The target was a DUF5666 domain-containing protein from Verrucomicrobiota.

Target sequence: MKRSFITSLILAATTSLLLAHGGVELGPNKGRIVEFSKNETMHGEVTVKGDKFHIALLDKDMKPVAVEAQSLVALTGDRDKPTKLTVEKDAKGFILPVIKSGDMLILQYKNSPDAKAIVARLEYDTSTCEKCSKMEWLCECKSE

Starting minibinder sequence: QDPVLMLFKESIQTLYEDEMEARRELAASGDGRRREELRMAIRGTQEEMQVLREFKEGYQRNNS

A model of the two together, with the target as the first chain:
């Protein structure tokens, strides 16, 4: 009996805790969705433009939210040598350097200065998925 | 105080509280489907906490 899609199951089974744990979901601009809330009321959409990640905020209906008091701290690297990235902020989102392929991007998000932090992370793998020809960090294909 | 470390500590504490809430619900639940969902959520939360602890420790080594 085939194991049903562990990545799918992790996404479905962790609905009340953390959604971004094992799945790849793309947003309205074909960027990688990350979760910035426990209840799917705030999302980040990560896109690449040139040598920068752009992270827009999206509400529960995937509509843009202006960035005002929200904050983001970003780190990259492996578990031995994580490095803080410089994050710039404007009304449309957060801007930070693109990281090395194969490294983790860790995002520490706050909805306001007094809010509790939400951590999201993604593995930035730019190798090509054999099944769909997208880069792996944007690949929605499920493993069996 | 290093704000990156504070954010790691805060995030790990939040995940611990989420795990304890899920364990409390699991102890009270009799529905097999819900029980399995809760076990998977607990495991996922523990794995996330471990990843964050490892990144926190690596960050501390590089900024000590």

All structures, and all gains, losses and neutral effects, were estimated by computation rather than measured.

The first variant, T14Q+E48H, was predicted to be neutral, and the starting design remained the current lead. On the binder's first helix, Gln14 only grazed the target, as threonine had. On the second, His48 exchanged a salt bridge to target Arg121 for packing against Val119, Ala120 and Arg121, which may have offset the lost charge pairing.

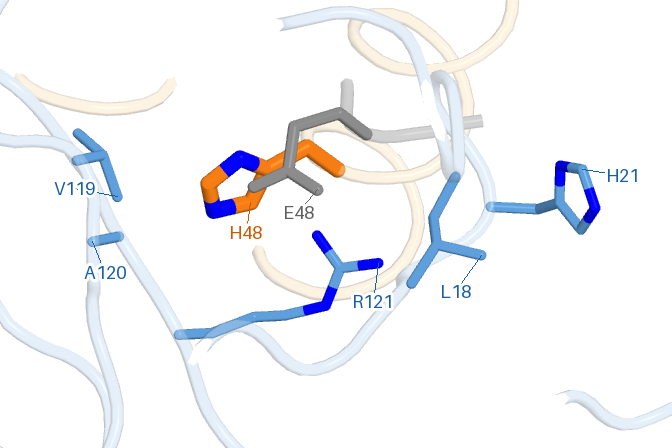
E48H near target Val119, Ala120 and Arg121, with the old side chain in gray, the new one in orange and target residues in blue. These views use one predicted model apiece and draw its polar contacts as dashes; the text counts only contacts that most of the models share.

A41L+G58W was strongly disfavored by the calculation. In the second helix, Ala41 had rested against target Leu17, and Gly58 had lain beside the target loop at Arg79, Asp80 and Pro82. Larger side chains may not have fitted, but the variant could not be placed reliably enough to tell.

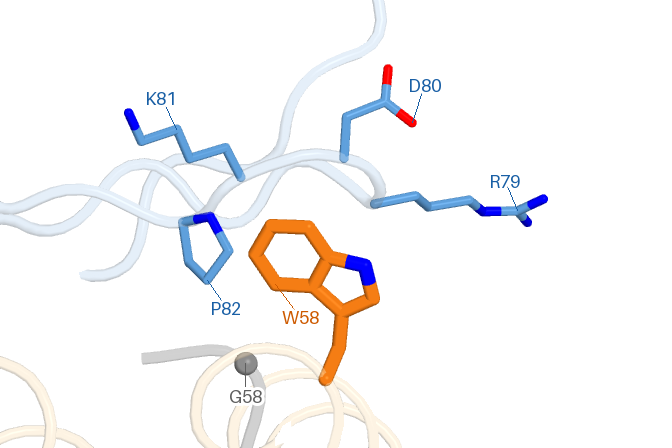
G58W with target Arg79, Asp80, Lys81 and Pro82.

L7I+S64Q improved predicted binding and became the current lead. Binder Leu7 had packed against target Val73, Gln108 and Lys110, whereas Ile7 met Gln108 and Ala117. The binder shifted, and its Val4 left target Lys84 while gaining a backbone hydrogen bond to Gln108. Terminal position 64 made no lasting contact before or after, so Ile7 seemed the likelier contributor, although it was not tested alone.

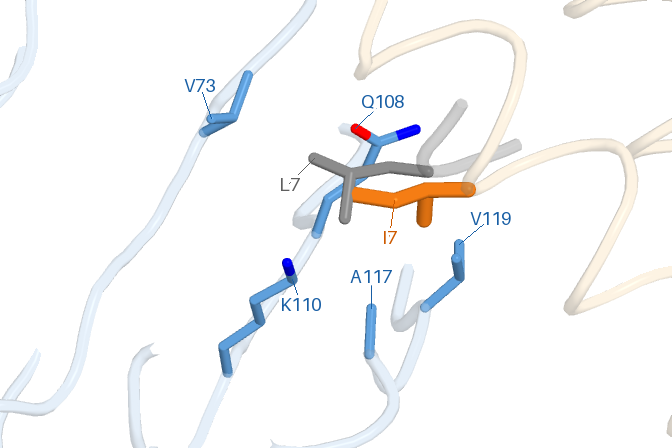
L7I among target Val73, Gln108, Lys110 and Ala117.

Predicted binding was reduced by E47R+V51I, both in the second helix. Ile51 lay against target Arg121 as valine had, and Arg47 only brushed target His21. Elsewhere, binder Val4 lost its hydrogen bond and binder Tyr59 left target Leu75, suggesting an indirect cost.

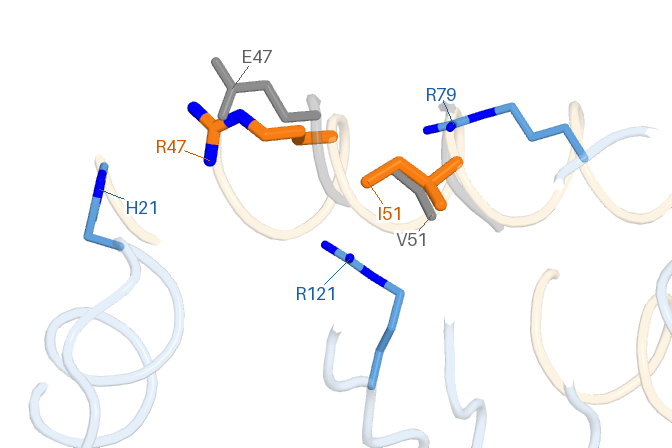
E47R+V51I with target His21, Arg79 and Arg121.

D18Y+N62H was predicted to be deleterious. Binder Tyr18 gave up the salt bridge to target Lys38, instead hydrogen bonding to the backbone of target Leu9 and packing against Ile10 in an altered pose. Binder His62 stayed against target Lys81 but lost the hydrogen bond to the Asp80 backbone. The new contacts apparently did not repay these polar losses.

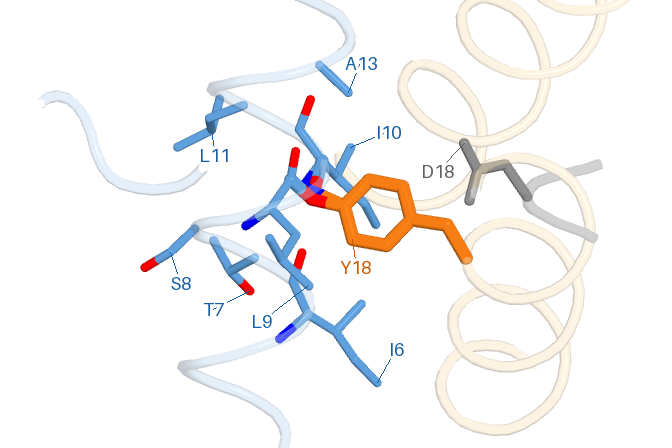
D18Y beside the target segment containing Leu9 and Ile10.

The calculation disfavored E10Q+E54D. Binder position 10 went from no persistent contact to a glancing one with target Gln108. Binder Asp54 kept its charge but lost the packing and salt bridge with target Arg79, plausibly because aspartate is a methylene group shorter than glutamate. The binder also moved, separating its Phe55 from target Pro82.

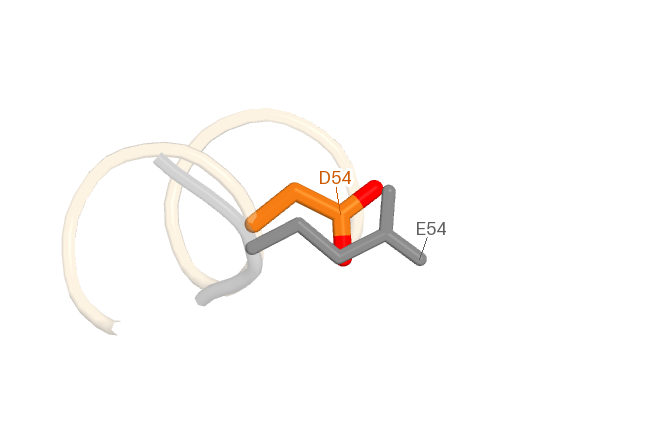
E54D, with the old binder laid onto the new pose and no target residue near enough to draw.

With E10Y+Y59W, predicted binding was reduced. The binder shifted, its Tyr10 reaching target Lys116 and its Trp59 adding target Pro82 and Lys84 to the existing contact with Leu75. This broader aromatic packing did not explain the decline.

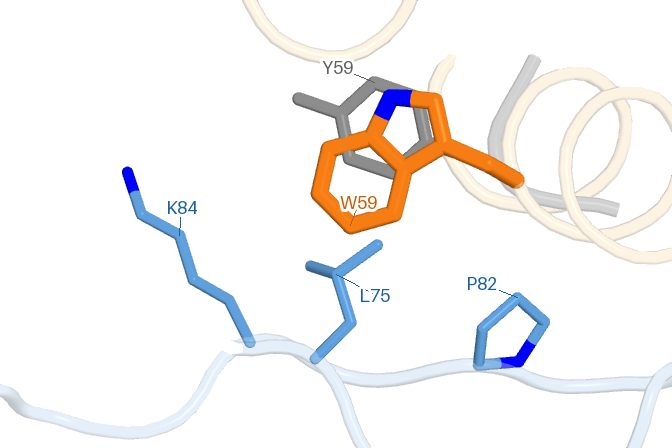
Y59W with target Leu75, Pro82 and Lys84.

T14I+Y59H was predicted to be beneficial and was carried forward. Binder Thr14 had hydrogen bonded to target Lys116, whereas Ile14 lay on Ala117 and Val119, a nonpolar patch likely to suit an aliphatic side chain. Binder position 59 moved from target Leu75 to Pro82, and the new pose brought binder Val4 against target Pro82 and Thr83. Either mutation could have driven the gain.

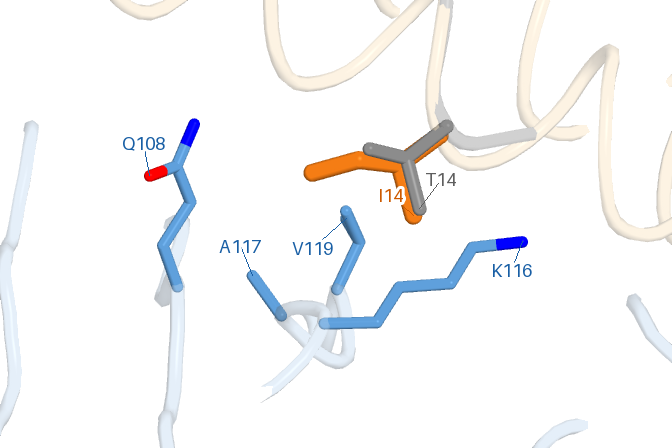
T14I near target Lys116, Ala117 and Val119, with the old binder laid onto the new pose.

E48T+F55T greatly reduced predicted binding. Binder Phe55 had spanned target Asp78 and Arg79 in the loop and Met104 and Ile106 in a strand. Thr55 hydrogen bonded to the target's Gly77 backbone and touched Pro82, but missed the hydrophobic strand residues. Binder Thr48 replaced the salt bridge to target Arg121 with a hydrogen bond and packing. Because binder Glu47 took over that bridge, the missing ring may have been the greater loss.

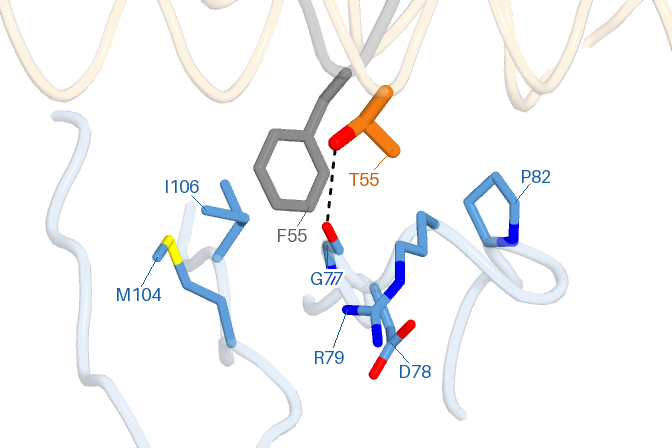
F55T with target Gly77, Pro82, Met104 and Ile106.

F8N+E54V was predicted to be highly deleterious, and no dependable model of the complex emerged. Binder Phe8 had covered target Leu75, Pro82 and Ile106, while binder Glu54 had paired with target Arg79. A polar amide facing a hydrophobic patch and a nonpolar side chain facing a charge were both plausible mismatches.

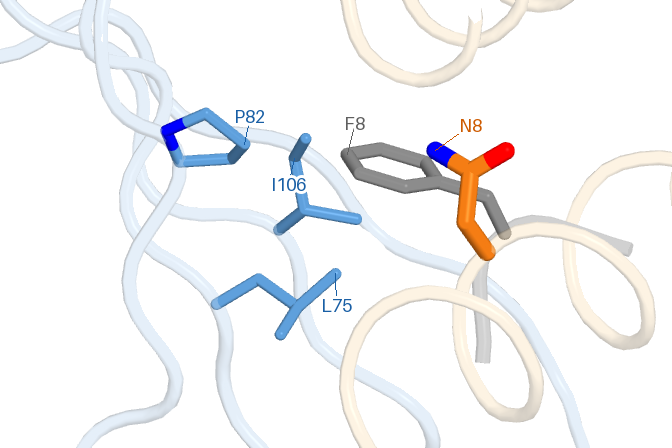
F8N with target Leu75, Pro82 and Ile106.

I7V+I14M was also strongly disfavored by the calculation. The smaller binder Val7 kept its packing with target Leu75 and Gln108 but lost Val73, Lys84 and the backbone hydrogen bond to Gln108. Binder Met14 contacted target Lys116 and Ala117 but no longer Val119. The first helix thus appeared less well seated, despite a new salt bridge from its Glu10 to target Lys110.

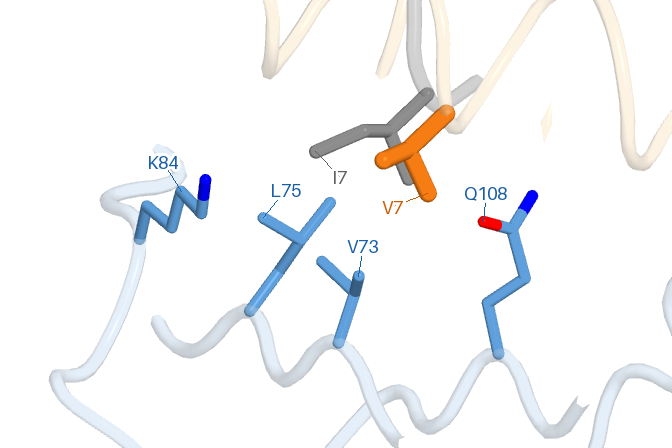
I7V among target Val73, Leu75, Lys84 and Gln108.

Predicted binding fell with D18N+F55P. Uncharged binder Asn18 offered a hydrogen bond to target Lys38 in place of salt bridges to Lys38 and Lys116. Binder Pro55 merely skimmed target Arg79, forfeiting the ring's broad packing, and proline may also have distorted the second helix.

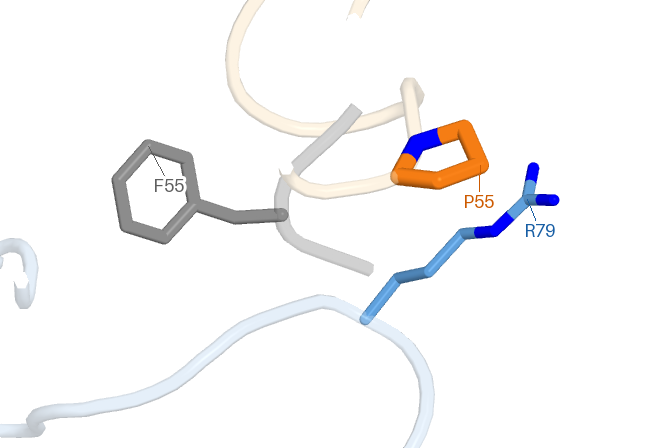
F55P beside target Arg79, with the old binder laid onto the new pose.

F8L+E47R was favored by the calculation and became the current lead. Binder Leu8 retained target Leu75 but released Pro82 and Ile106, while binder Phe55 gained target Gly77 and Pro82. The smaller leucine may have let that ring settle against the loop. Arg47 made no stable target contact and had also appeared in a disfavored variant, leaving its contribution uncertain.

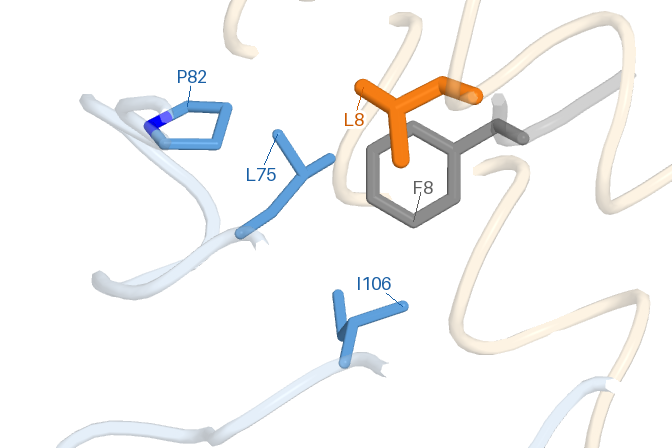
F8L with target Leu75, Pro82 and Ile106.

I7M+F55Y was predicted to be deleterious. Binder Met7 left target Lys84 but spread over more of the target, including Ala74, Ile106 and Leu107. Binder Tyr55 kept most of the ring's packing and hydrogen bonded to the target's Gly77 backbone. The contacts offered no clear explanation, though ordering a flexible methionine or burying a hydroxyl can be costly.

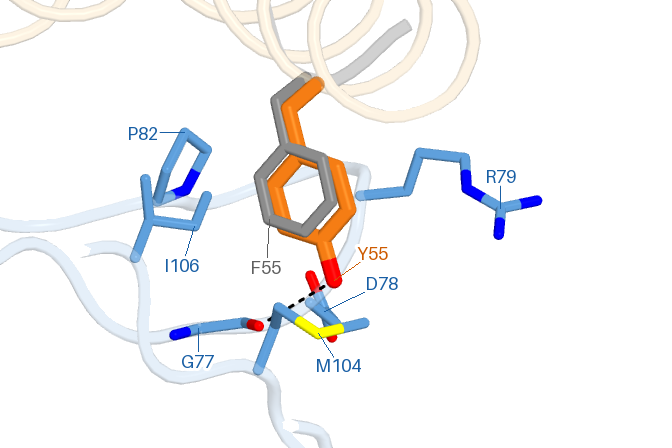
F55Y among target Gly77, Arg79, Pro82, Met104 and Ile106.

E17T+N62S left predicted binding essentially unchanged and was not retained. Binder Thr17 packed against target Lys116 without the former salt bridge, but binder Glu21 paired with that lysine, perhaps compensating. Binder Ser62 lost the hydrogen bond to the target's Asp80 backbone, suggesting that this bond was dispensable.

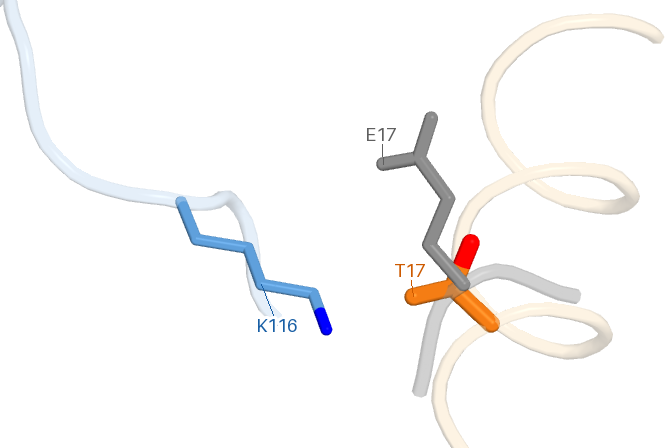
E17T beside target Lys116.

K9E+E10Q was likewise predicted to be neutral, so the current lead stood. Before and after mutation, binder position 9 had no lasting target contact and position 10 only grazed target Gln108. This tolerance hinted that E54D had been the costly part of E10Q+E54D, although the background differed.

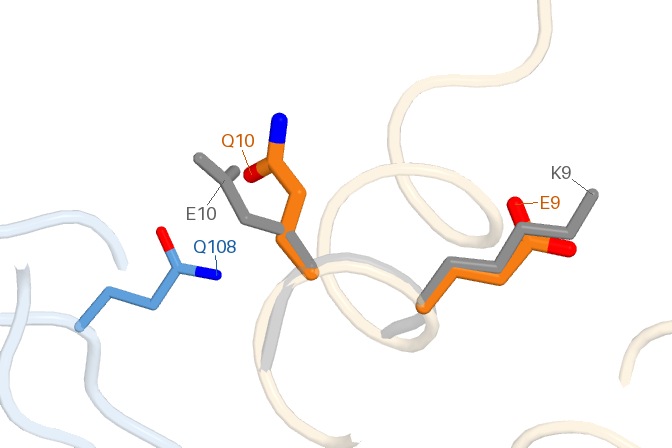
K9E+E10Q with target Gln108.

The calculation disfavored I7V+E48I. Binder Val7 lost target Lys84, and binder Ile48 could lie against target Arg121 but not pair with its charge. Packing also disappeared between binder Val4 and target Leu75, and between binder Val51 and target Arg121. Both the smaller side chain and the missing acid could have contributed.

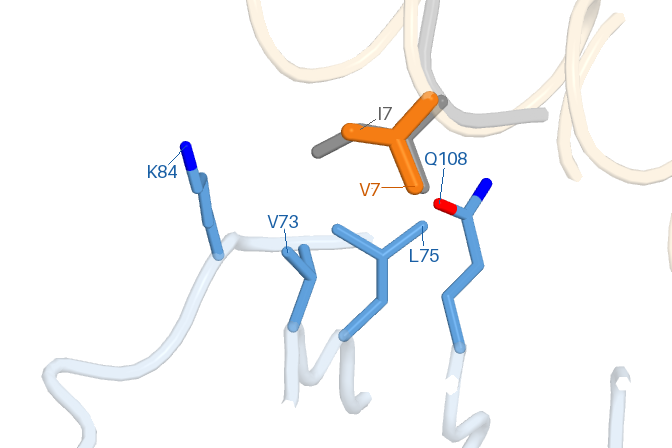
I7V with target Val73, Leu75, Lys84 and Gln108.

I14G+R33Q reduced predicted binding. Binder position 33 had no sustained target contact in either form, whereas binder Gly14 surrendered the packing against target Ala117 and Val119. That loss, together with glycine's low helix propensity, was the more probable cause.

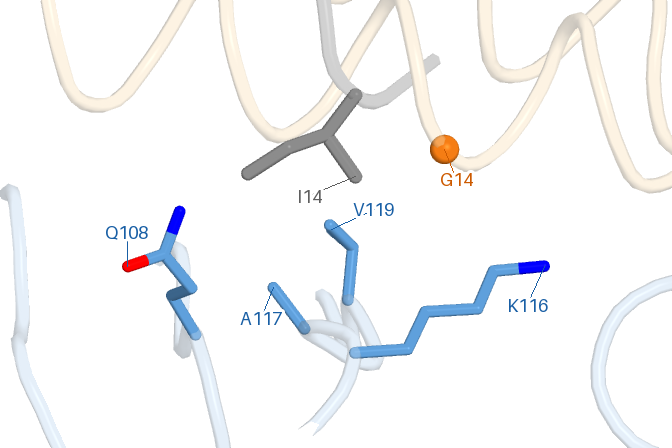
I14G near target Lys116, Ala117 and Val119.

The best design overall carried L7I+F8L+T14I+E47R+Y59H+S64Q. Its interface was modelled with confidence, and its predicted binding was greatly improved over the start.

Final sequence: QDPVLMILKESIQILYEDEMEARRELAASGDGRRREELRMAIRGTQREMQVLREFKEGHQRNNQ

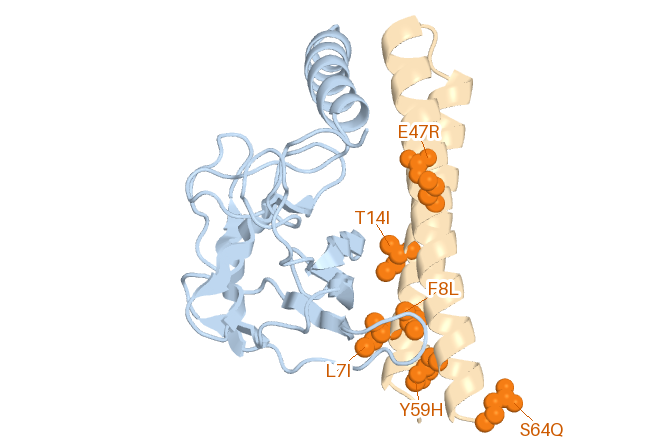
The whole final complex, with the target in pale blue, the binder in pale orange and side chains that differ from the start as orange spheres.

Taken together, the predictions favored a first helix that presented medium-sized aliphatic side chains: Val4, Ile7 and Leu8 around target Leu75, and Ile14 and Leu15 against target Val119, with binder Ser11 hydrogen bonding to target Gln108. On the second helix they favored phenylalanine at position 55, between the target's Gly77 to Pro82 loop and its Met104 and Ile106. Acidic binder residues complemented the surrounding positive charges, Asp18 pairing with target Lys38 and Lys116, Glu48 with target Arg121, and Glu54 with target Arg79. Binder positions 9, 10, 17 and 62 tolerated some polar substitutions, and position 48 tolerated histidine.

Because mutations came in pairs, individual preferences remained inferences. With that caution, the predictions argued against valine or methionine at binder position 7, a polar residue at 8, glycine or methionine at 14, replacing Phe55, removing the charge at 18, shortening or removing the acid at 54, and adding bulk at both 41 and 58. Additional contacts alone did not ensure improved predicted binding.